Substitutions in a nanobody against a Bifidobacterium DUF4160 protein

The target is a DUF4160 domain-containing protein from an unclassified Bifidobacterium.

Target sequence: MTELFRVMGYSVFFSSQDMHHGVHVHVGKGRKRDLGKFILTKDGHASLAHNRGGLSDYEILKIQDAVEERYKKIVDRWSYQFGSDYHFDK

Starting nanobody, numbered sequentially rather than by an antibody scheme: QVQLQESGGGLVQPGGSLRLSCAASGFTFSSYRMNWVRQAPEKGLEWVSAISKSGSLTYYKDSVKGRFTVSRDNAKNTLYLQMNSLKPEDAAQYYCAKGYAANIFDKAYRGQGTQVTVSS

In silico complex, binder last:
């Protein structure tokens, strides 16, 4: 688990268990590691894959904005951590 | 620069409906997420709703879900808010705002507002 940043007390991070998928991030808080997931899209945006944690629309929007603001850094860190042969699922 | 003009406010009875419009100019409207925010007298600004740049994704404050519908017409550079089942607590000055949710409270990114009054 690699924490990329925090927003509203949520951790946005990489999980090694999902390295076969396109570039994506998980949302967690404390011991809860699967509250949400965002897929980074090839056009430079973030798409909500799931919201199992029941985050509010405002929380989702703020996290999505934070991911998109850091888009290039996240992709670069993914490439460094999981390999330069990464892809985008969307 | 960014110019946003809200309209469609007015006086309505509880349970009534209003449709707000926001005419946008001075930027490429279709490239940006848009928001509705509101301010009741002597209260802070409150985020109400957002819509993605294409209009395909919509977001709502929990207390307005099911009653309010945000939409946009990118060909007309116009943002809309359909407000149904209005309650006294919905009375406020309503503003449209350009961009990220974190920036929607900045005057540089919102219009002058339109007043919604709900009287019983």
């Amino acid at each position: 688990m690699t924490e990329l940043f925090r927003v509203m007390g949520y951790s946005v991070f990489f999980s090694s268990q999902d390295m076969h998928h396109g570039v994506h991030v998980h949302v967690g808080k404390g011991r809860k590691r699967d509250l949400g997931k965002f897929i980074l899209t090839k056009d430079g945006h973030a798409s909500l894959a799931h919201n199992r944690g029941g985050l509010s629309d405002y929380e989702i929007l703020k996290i999505q904005d934070a991911v998109e603001e850091r888009y290039k850094k996240i992709v670069d860190r993914w490439s460094y951590q999981f390999g330069s042969d990464y892809h985008f699922d969307k | 620069q960014v110019q946003l003009q809200e309209s469609g406010g007015g006086l309505v009875q509880p349970g009534g409906s209003l449709r707000l419009s926001c005419a946008a100019s001075g930027f490429t409207f279709s490239s940006y997420r848009m928001n509705w925010v509101r301010q009741a007298p002597e209260k802070g600004l409150e985020w109400v709703s957002a819509i993605s740049k294409s209009g395909s994704l919509t977001y709502y404050k929990d207390s307005v879900k099911g009653r309010f519908t945000v939409s946009r017409d990118n060909a007309k550079n116009t943002l809309y808010l359909q407000m149904n089942s209005l309650k006294p607590e919905d009375a406020a000055q309503y503003y449209c705002a350009k961009g990220y949710a974190a920036n929607i409270f900045d005057k540089a990114y919102r219009g002058q507002g339109t007043q919604v009054t709900v009287s019983s």

Every structure and outcome here is a computed prediction, and none has been measured.

1. What is the predicted consequence of Tyr100→Ser, in the binder's CDR3, for target engagement? Probably stronger engagement. Tyrosine rests against target Asp65, and serine keeps that contact with a much smaller side chain. The large aromatic ring seems to be a burden beside this acidic helix residue, although the contacts alone do not explain the gain. The Ser100 variant becomes the baseline.

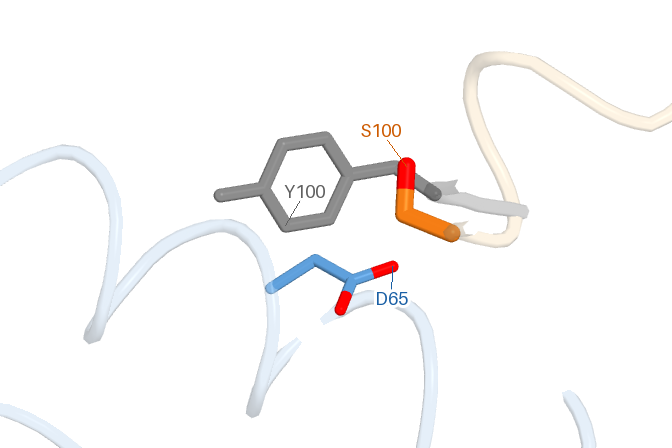
Tyr100→Ser is shown beside target Asp65, with the old side chain in gray, the new one in orange and the target in blue. Each close-up shows one of several predicted models, with close polar atoms joined by dashes; the discussion ignores those that don't recur across predictions.

2. Does the Phe105→Tyr variant retain, exceed or fall short of the baseline's predicted binding? It falls far short. Phe105, in CDR3, only grazes target Tyr58, yet with tyrosine the binder has no reliable placement on the target. So light a contact does not explain the loss, though the added hydroxyl may disturb the loop or be costly to bury. Phe105 stays.

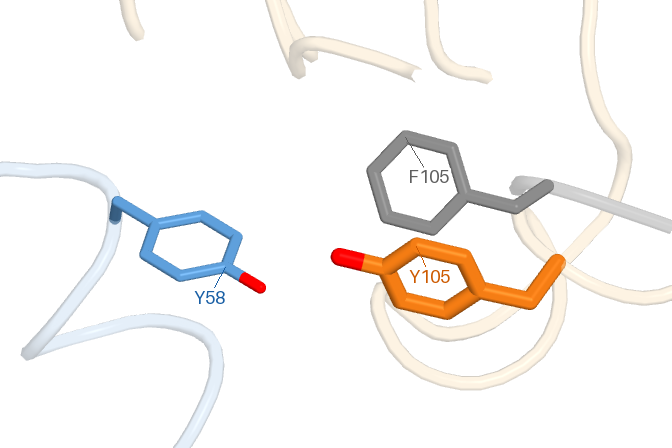
Phe105→Tyr is shown with target Tyr58.

3. Is Tyr59→Lys, in CDR2, predicted to enhance binding? No, it reduces predicted binding sharply. The tyrosine lies against target Asp57 and Leu61, whereas the lysine variant cannot be placed with confidence. A positive charge might look suitable near an aspartate, but a flexible lysine probably cannot replace the broad face of the ring. The baseline keeps Tyr59.

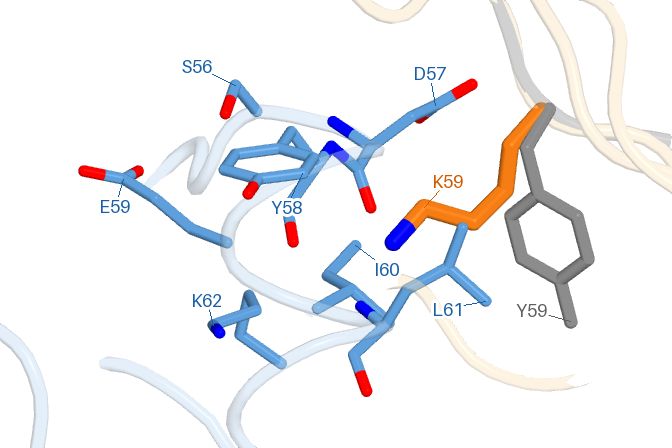
Tyr59→Lys is laid onto the earlier design's pose, beside target residues Ser56 through Lys62.

4. What would you expect if Arg33→Ser were applied to the binder's CDR1? Expect much weaker binding. Arginine both leans on target Leu61 and forms a salt bridge with target Asp65. With serine, no convincing complex emerges, presumably because a short, neutral side chain can do neither job. Arg33 is retained.

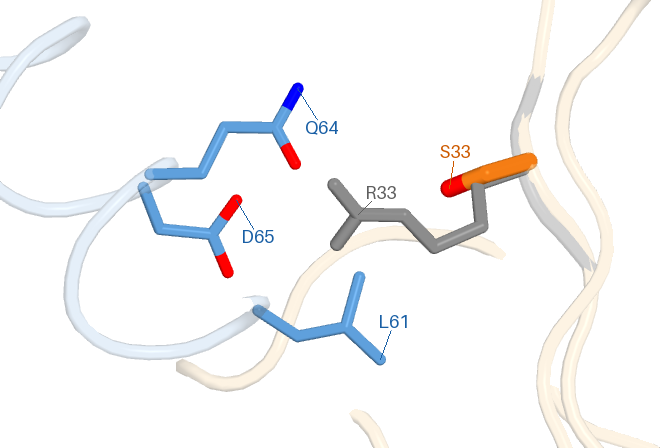
Arg33→Ser is laid onto the earlier design's pose, with target Leu61, Gln64 and Asp65.

5. Does predicted binding rise after Ser54→Asp + Ala102→Ser? Yes, it rises. Binder position 54, in CDR2, has no lasting contact with the target before or after. In CDR3, Ala102 brushes target Asp65, while Ser102 brushes target Glu69 instead. These marginal contacts do not account for the improvement, and neither substitution can be credited alone. Both enter the baseline.

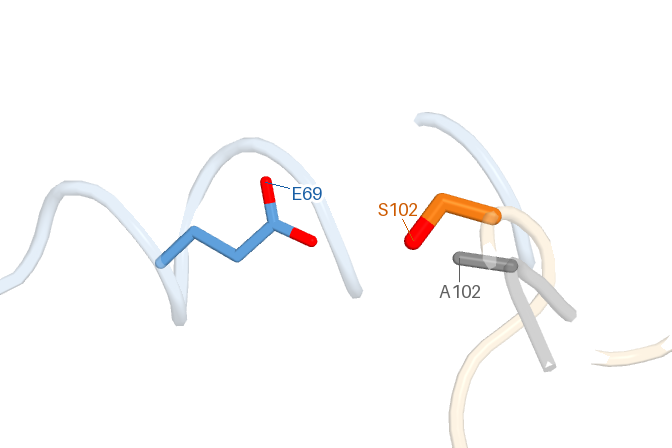
Ala102→Ser is shown with target Glu69.

6. Could Ala101→Leu, in CDR3, cost the binder some of its grip? No, the modelled grip tightens. Alanine touches target Lys62 and makes a backbone hydrogen bond to target Asp65. Leucine keeps both and also reaches target Tyr58 and Leu61, while binder Ser100 gains a hydrogen bond to target Asp65. The larger nonpolar side chain probably helps by covering a hydrophobic patch on the helix. Leu101 is carried forward.

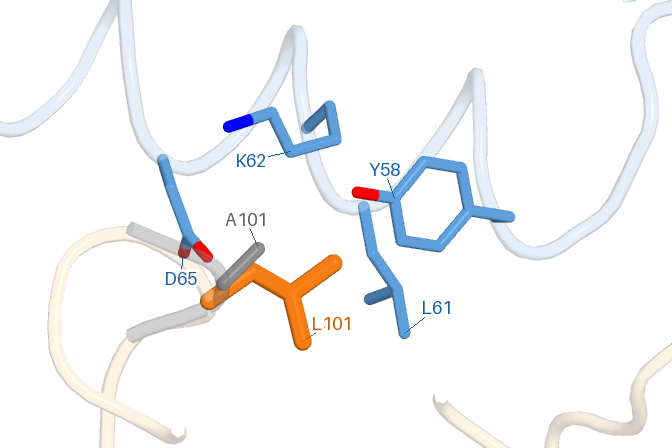
Ala101→Leu is shown with target Tyr58, Leu61, Lys62 and Asp65.

7. What do you predict Thr58→Ala, in the binder's CDR2, does to target engagement? Probably little or nothing. Threonine makes only glancing contact with target Asp57, and so does alanine. The threonine hydroxyl therefore seems to add little at this edge of the interface. The baseline keeps Thr58.

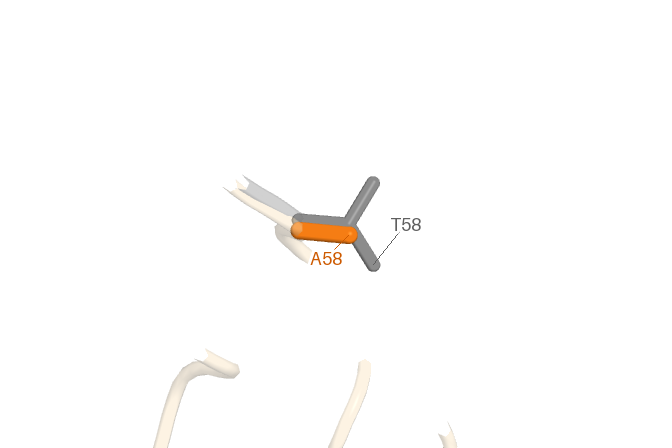
Thr58→Ala is shown, with no target residue close enough to draw.

8. Does the Leu101→Asp variant retain, exceed or fall short of the baseline's computed binding? It falls short by a wide margin. The CDR3 leucine's contacts with target Tyr58, Leu61 and Lys62 disappear, as do the hydrogen bonds from its backbone and from binder Ser100 to target Asp65. The new carboxylate sits near that same aspartate, so charge repulsion probably compounds the loss of nonpolar contact. Leu101 stays.

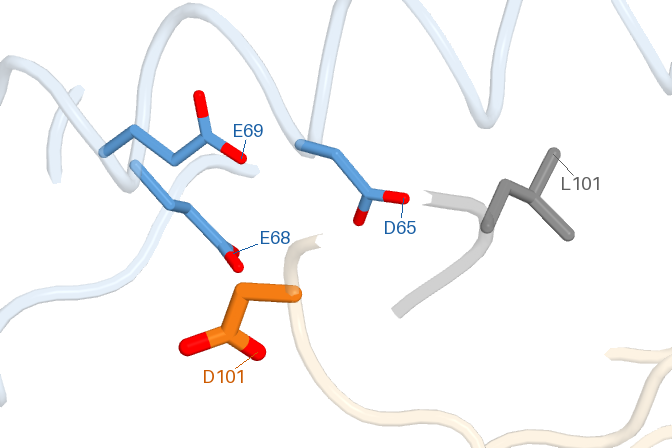
Leu101→Asp is shown with the old binder laid onto the new pose, near target Asp65, Glu68 and Glu69.

9. Does Ser100→His enhance predicted binding? No, it is essentially unaltered. Serine's hydrogen bond to target Asp65 gives way to a histidine that lies against target Asp65 and Glu68 and hydrogen-bonds to Glu68 and Glu69. The new bonds from CDR3 may do little more than replace those the same groups would make with water. Extra contacts need not make a better design, and Ser100 remains.

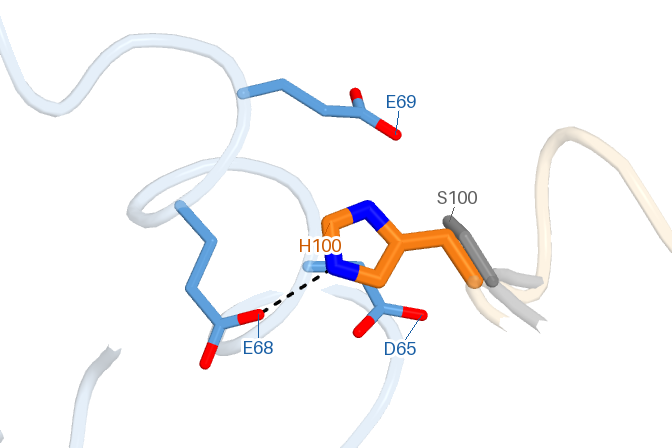
Ser100→His is shown with target Asp65, Glu68 and Glu69.

10. What would you expect from Arg33→Trp in CDR1? Weaker binding is the likely result. Tryptophan preserves the contact with target Leu61 but cannot form the salt bridge to target Asp65, which also loses its backbone hydrogen bond with binder Leu101. Elsewhere, binder Lys53 gains a hydrogen bond to target His45, and binder Tyr59 meets target Ile60. These additions apparently do not repay the losses at the aspartate, and Arg33 is kept.

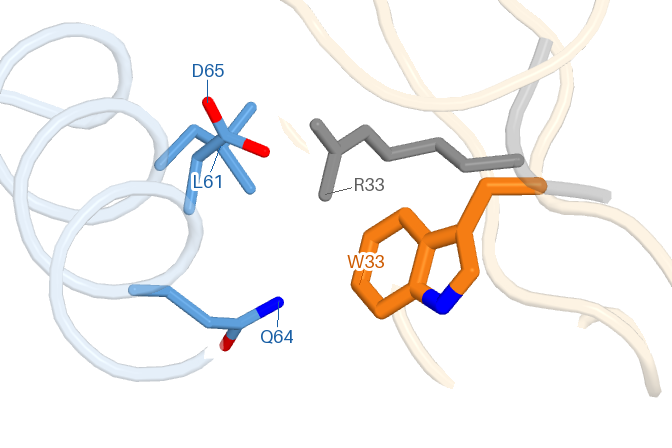
Arg33→Trp is shown with target Leu61, Gln64 and Asp65.

11. Does computed binding rise after Arg33→Leu + Ser100→Lys? No, it falls. In CDR1, leucine loses the salt bridge to target Asp65 and only skims target Leu61. In CDR3, lysine rests against target Asp65 without serine's hydrogen bond. Losing the arginine is a plausible cause, given the earlier trials at that position, but the two effects cannot be separated here. Neither substitution is adopted.

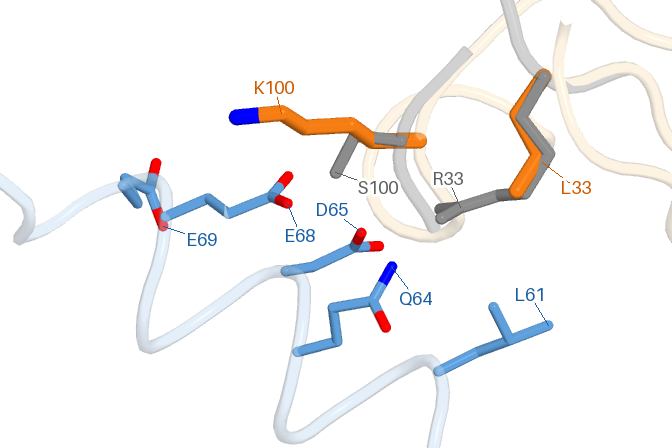
Arg33→Leu + Ser100→Lys is shown with target Leu61, Gln64, Asp65, Glu68 and Glu69.

12. Could Leu101→Asn cost the binder some of its grip? Yes, the predicted grip loosens greatly. Asparagine keeps the contact with target Lys62 and the backbone hydrogen bond to target Asp65, but loses target Tyr58 and Leu61. Binder Ser100 also loses its hydrogen bond to the aspartate. Since asparagine is close to leucine in shape, this CDR3 site appears to need nonpolar character as well as size. The baseline is unchanged.

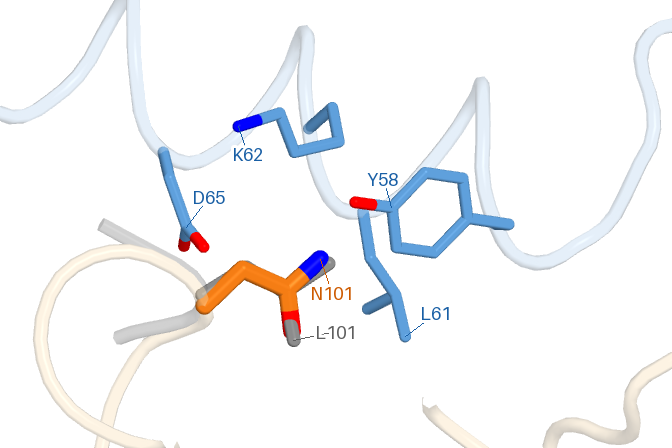
Leu101→Asn is shown with target Tyr58, Leu61, Lys62 and Asp65.

13. What is the predicted effect of Arg33→Thr + Tyr59→Val on target engagement? Probably far weaker engagement. In the baseline, both residues touch target Leu61, with the CDR1 arginine also pairing with target Asp65 and the CDR2 tyrosine lying on target Asp57. The variant has no dependable binding position. Both replacements may be too short to reach the helix, though their shares of the loss are unknown. Neither is kept.

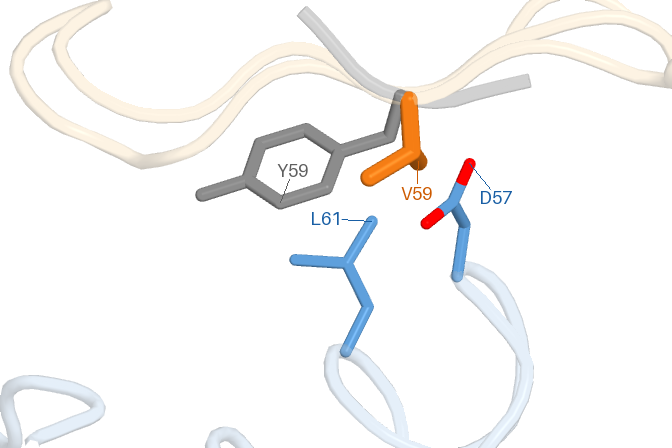
Tyr59→Val is shown with target Asp57 and Leu61.

14. Does the Ala108→Asp variant retain, exceed or fall short of the baseline's modelled binding? It roughly retains it. Neither residue at this CDR3 position makes a persistent contact with the target. A negative charge is probably tolerated here, unlike at binder position 101, because it stays clear of the acidic helix surface. Ala108 remains in the baseline.

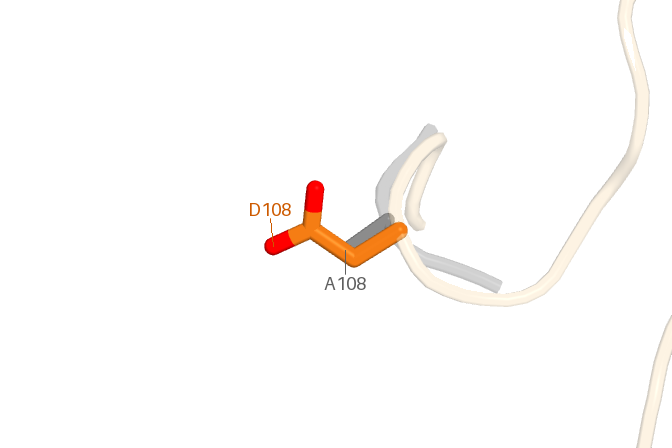
Ala108→Asp is shown, with no target residue near enough to include.

15. Is Arg33→His expected to enhance binding? No, it greatly reduces predicted binding. Arginine's contact with target Leu61 and its salt bridge give way to a faint touch on target Asp65, and binder Ser100 loses its hydrogen bond to that residue. Histidine is shorter and mostly uncharged at neutral pH, so it probably lacks both the reach and the charge this CDR1 site uses. Arg33 stays.

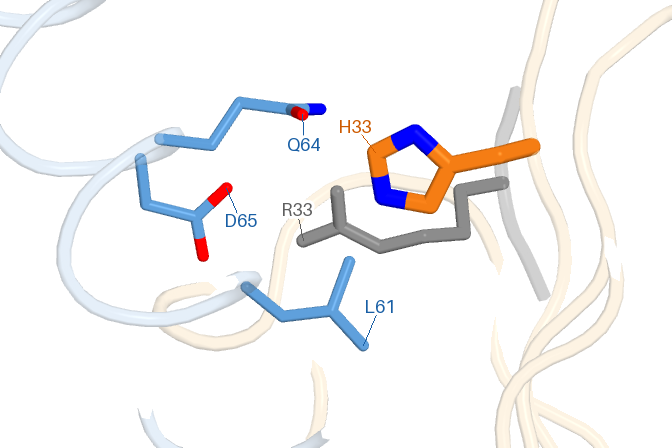
Arg33→His is shown with target Leu61, Gln64 and Asp65.

16. What would you expect if Leu101→Pro were introduced into CDR3? Expect much weaker binding. Proline still meets target Lys62, but the contacts with target Tyr58 and Leu61 vanish, along with the backbone hydrogen bond to target Asp65. Proline has no backbone NH to donate and restricts the shape of a loop, which may explain why being nonpolar is not enough. Leu101 is retained.

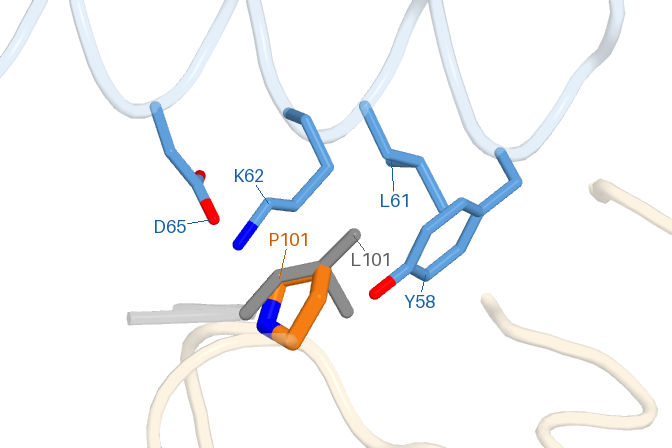
Leu101→Pro is shown with target Tyr58, Leu61, Lys62 and Asp65.

17. Does predicted binding rise after Ser100→Ala? No, it stays about flat. Removing the hydroxyl leaves only a light contact with target Asp65 in place of a hydrogen bond, suggesting that this bond contributes little. Serine, histidine and alanine fare alike at this CDR3 position, so the gain in the first trial probably owes more to removing tyrosine than to adding serine. The baseline keeps Ser100.

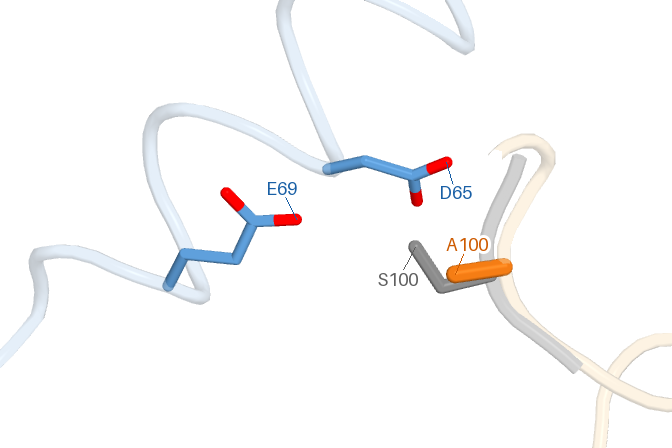
Ser100→Ala is shown with target Asp65 and Glu69.

18. Could Tyr59→Asp cost the binder some of its grip? Yes, the computed grip loosens severely. Without the CDR2 ring against target Asp57 and Leu61, the binder finds no trustworthy placement. Repulsion from target Asp57 may contribute, but lysine also fares very poorly here, so the missing aromatic surface is the simpler shared explanation. Tyr59 stays.

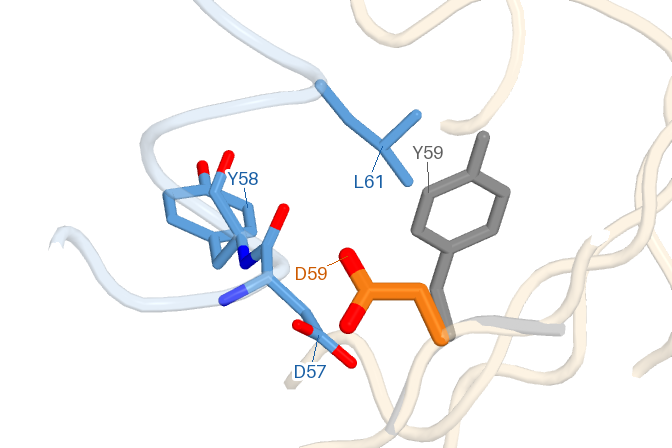
Tyr59→Asp is laid onto the earlier design's pose, with target Asp57, Tyr58 and Leu61.

19. What consequence do you predict for target engagement from the binder substitution Thr58→Asn? Probably no appreciable change. Asparagine, like threonine, scarcely reaches target Asp57. Together with the alanine result, this suggests that the side chain at this CDR2 position matters little to the interface. Thr58 is kept.

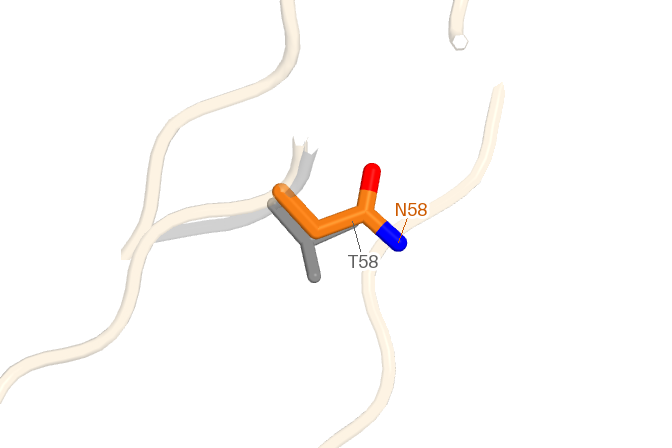
Thr58→Asn is shown, with no target residue close enough to appear.

The best design overall carries Ser54→Asp + Tyr100→Ser + Ala101→Leu + Ala102→Ser. It is predicted to bind far better than the starting nanobody, and its interface is modelled with confidence.

Final sequence: QVQLQESGGGLVQPGGSLRLSCAASGFTFSSYRMNWVRQAPEKGLEWVSAISKDGSLTYYKDSVKGRFTVSRDNAKNTLYLQMNSLKPEDAAQYYCAKGSLSNIFDKAYRGQGTQVTVSS

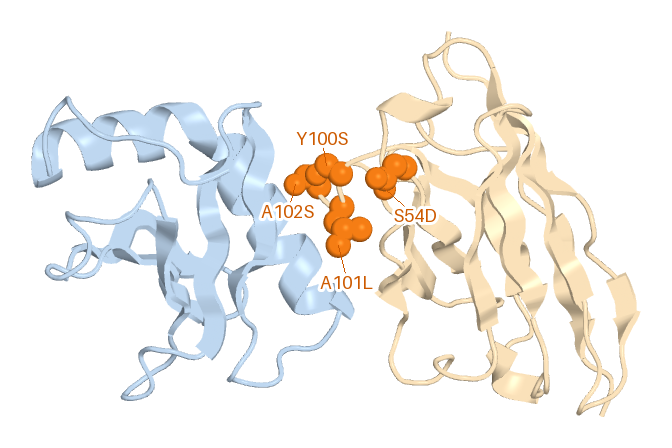
The whole final complex is shown with the target in pale blue, the binder in pale orange and the side chains that differ from the start as orange spheres.

The predictions favor a binder that covers the helical patch formed by target Tyr58 and Leu61 while supplying polar partners for the flanking Asp57 and Asp65. At binder position 101 they favor leucine, which spans target Tyr58, Leu61 and Lys62 and keeps a backbone hydrogen bond to Asp65. At binder position 33 they favor arginine, long enough to lie on target Leu61 and charged to pair with Asp65. At binder position 59 they favor the tyrosine ring against target Asp57 and Leu61.

The binder's framework completes the modelled interface, although no trial varies it. Its Trp47 lies against target Asp57, Tyr58 and Leu61, its Tyr60 makes a backbone hydrogen bond to target Asp57, and its Lys65 forms a salt bridge with the same residue.

Elsewhere in the binder, the predictions prefer serine, alanine or histidine to tyrosine at 100, favor Asp54 and Ser102 as a pair, and tolerate the substitutions tried at 58 and 108. They argue against replacing Arg33, exchanging Tyr59 for a charged residue, adding a hydroxyl to Phe105, or putting a polar residue, an acid or proline at 101.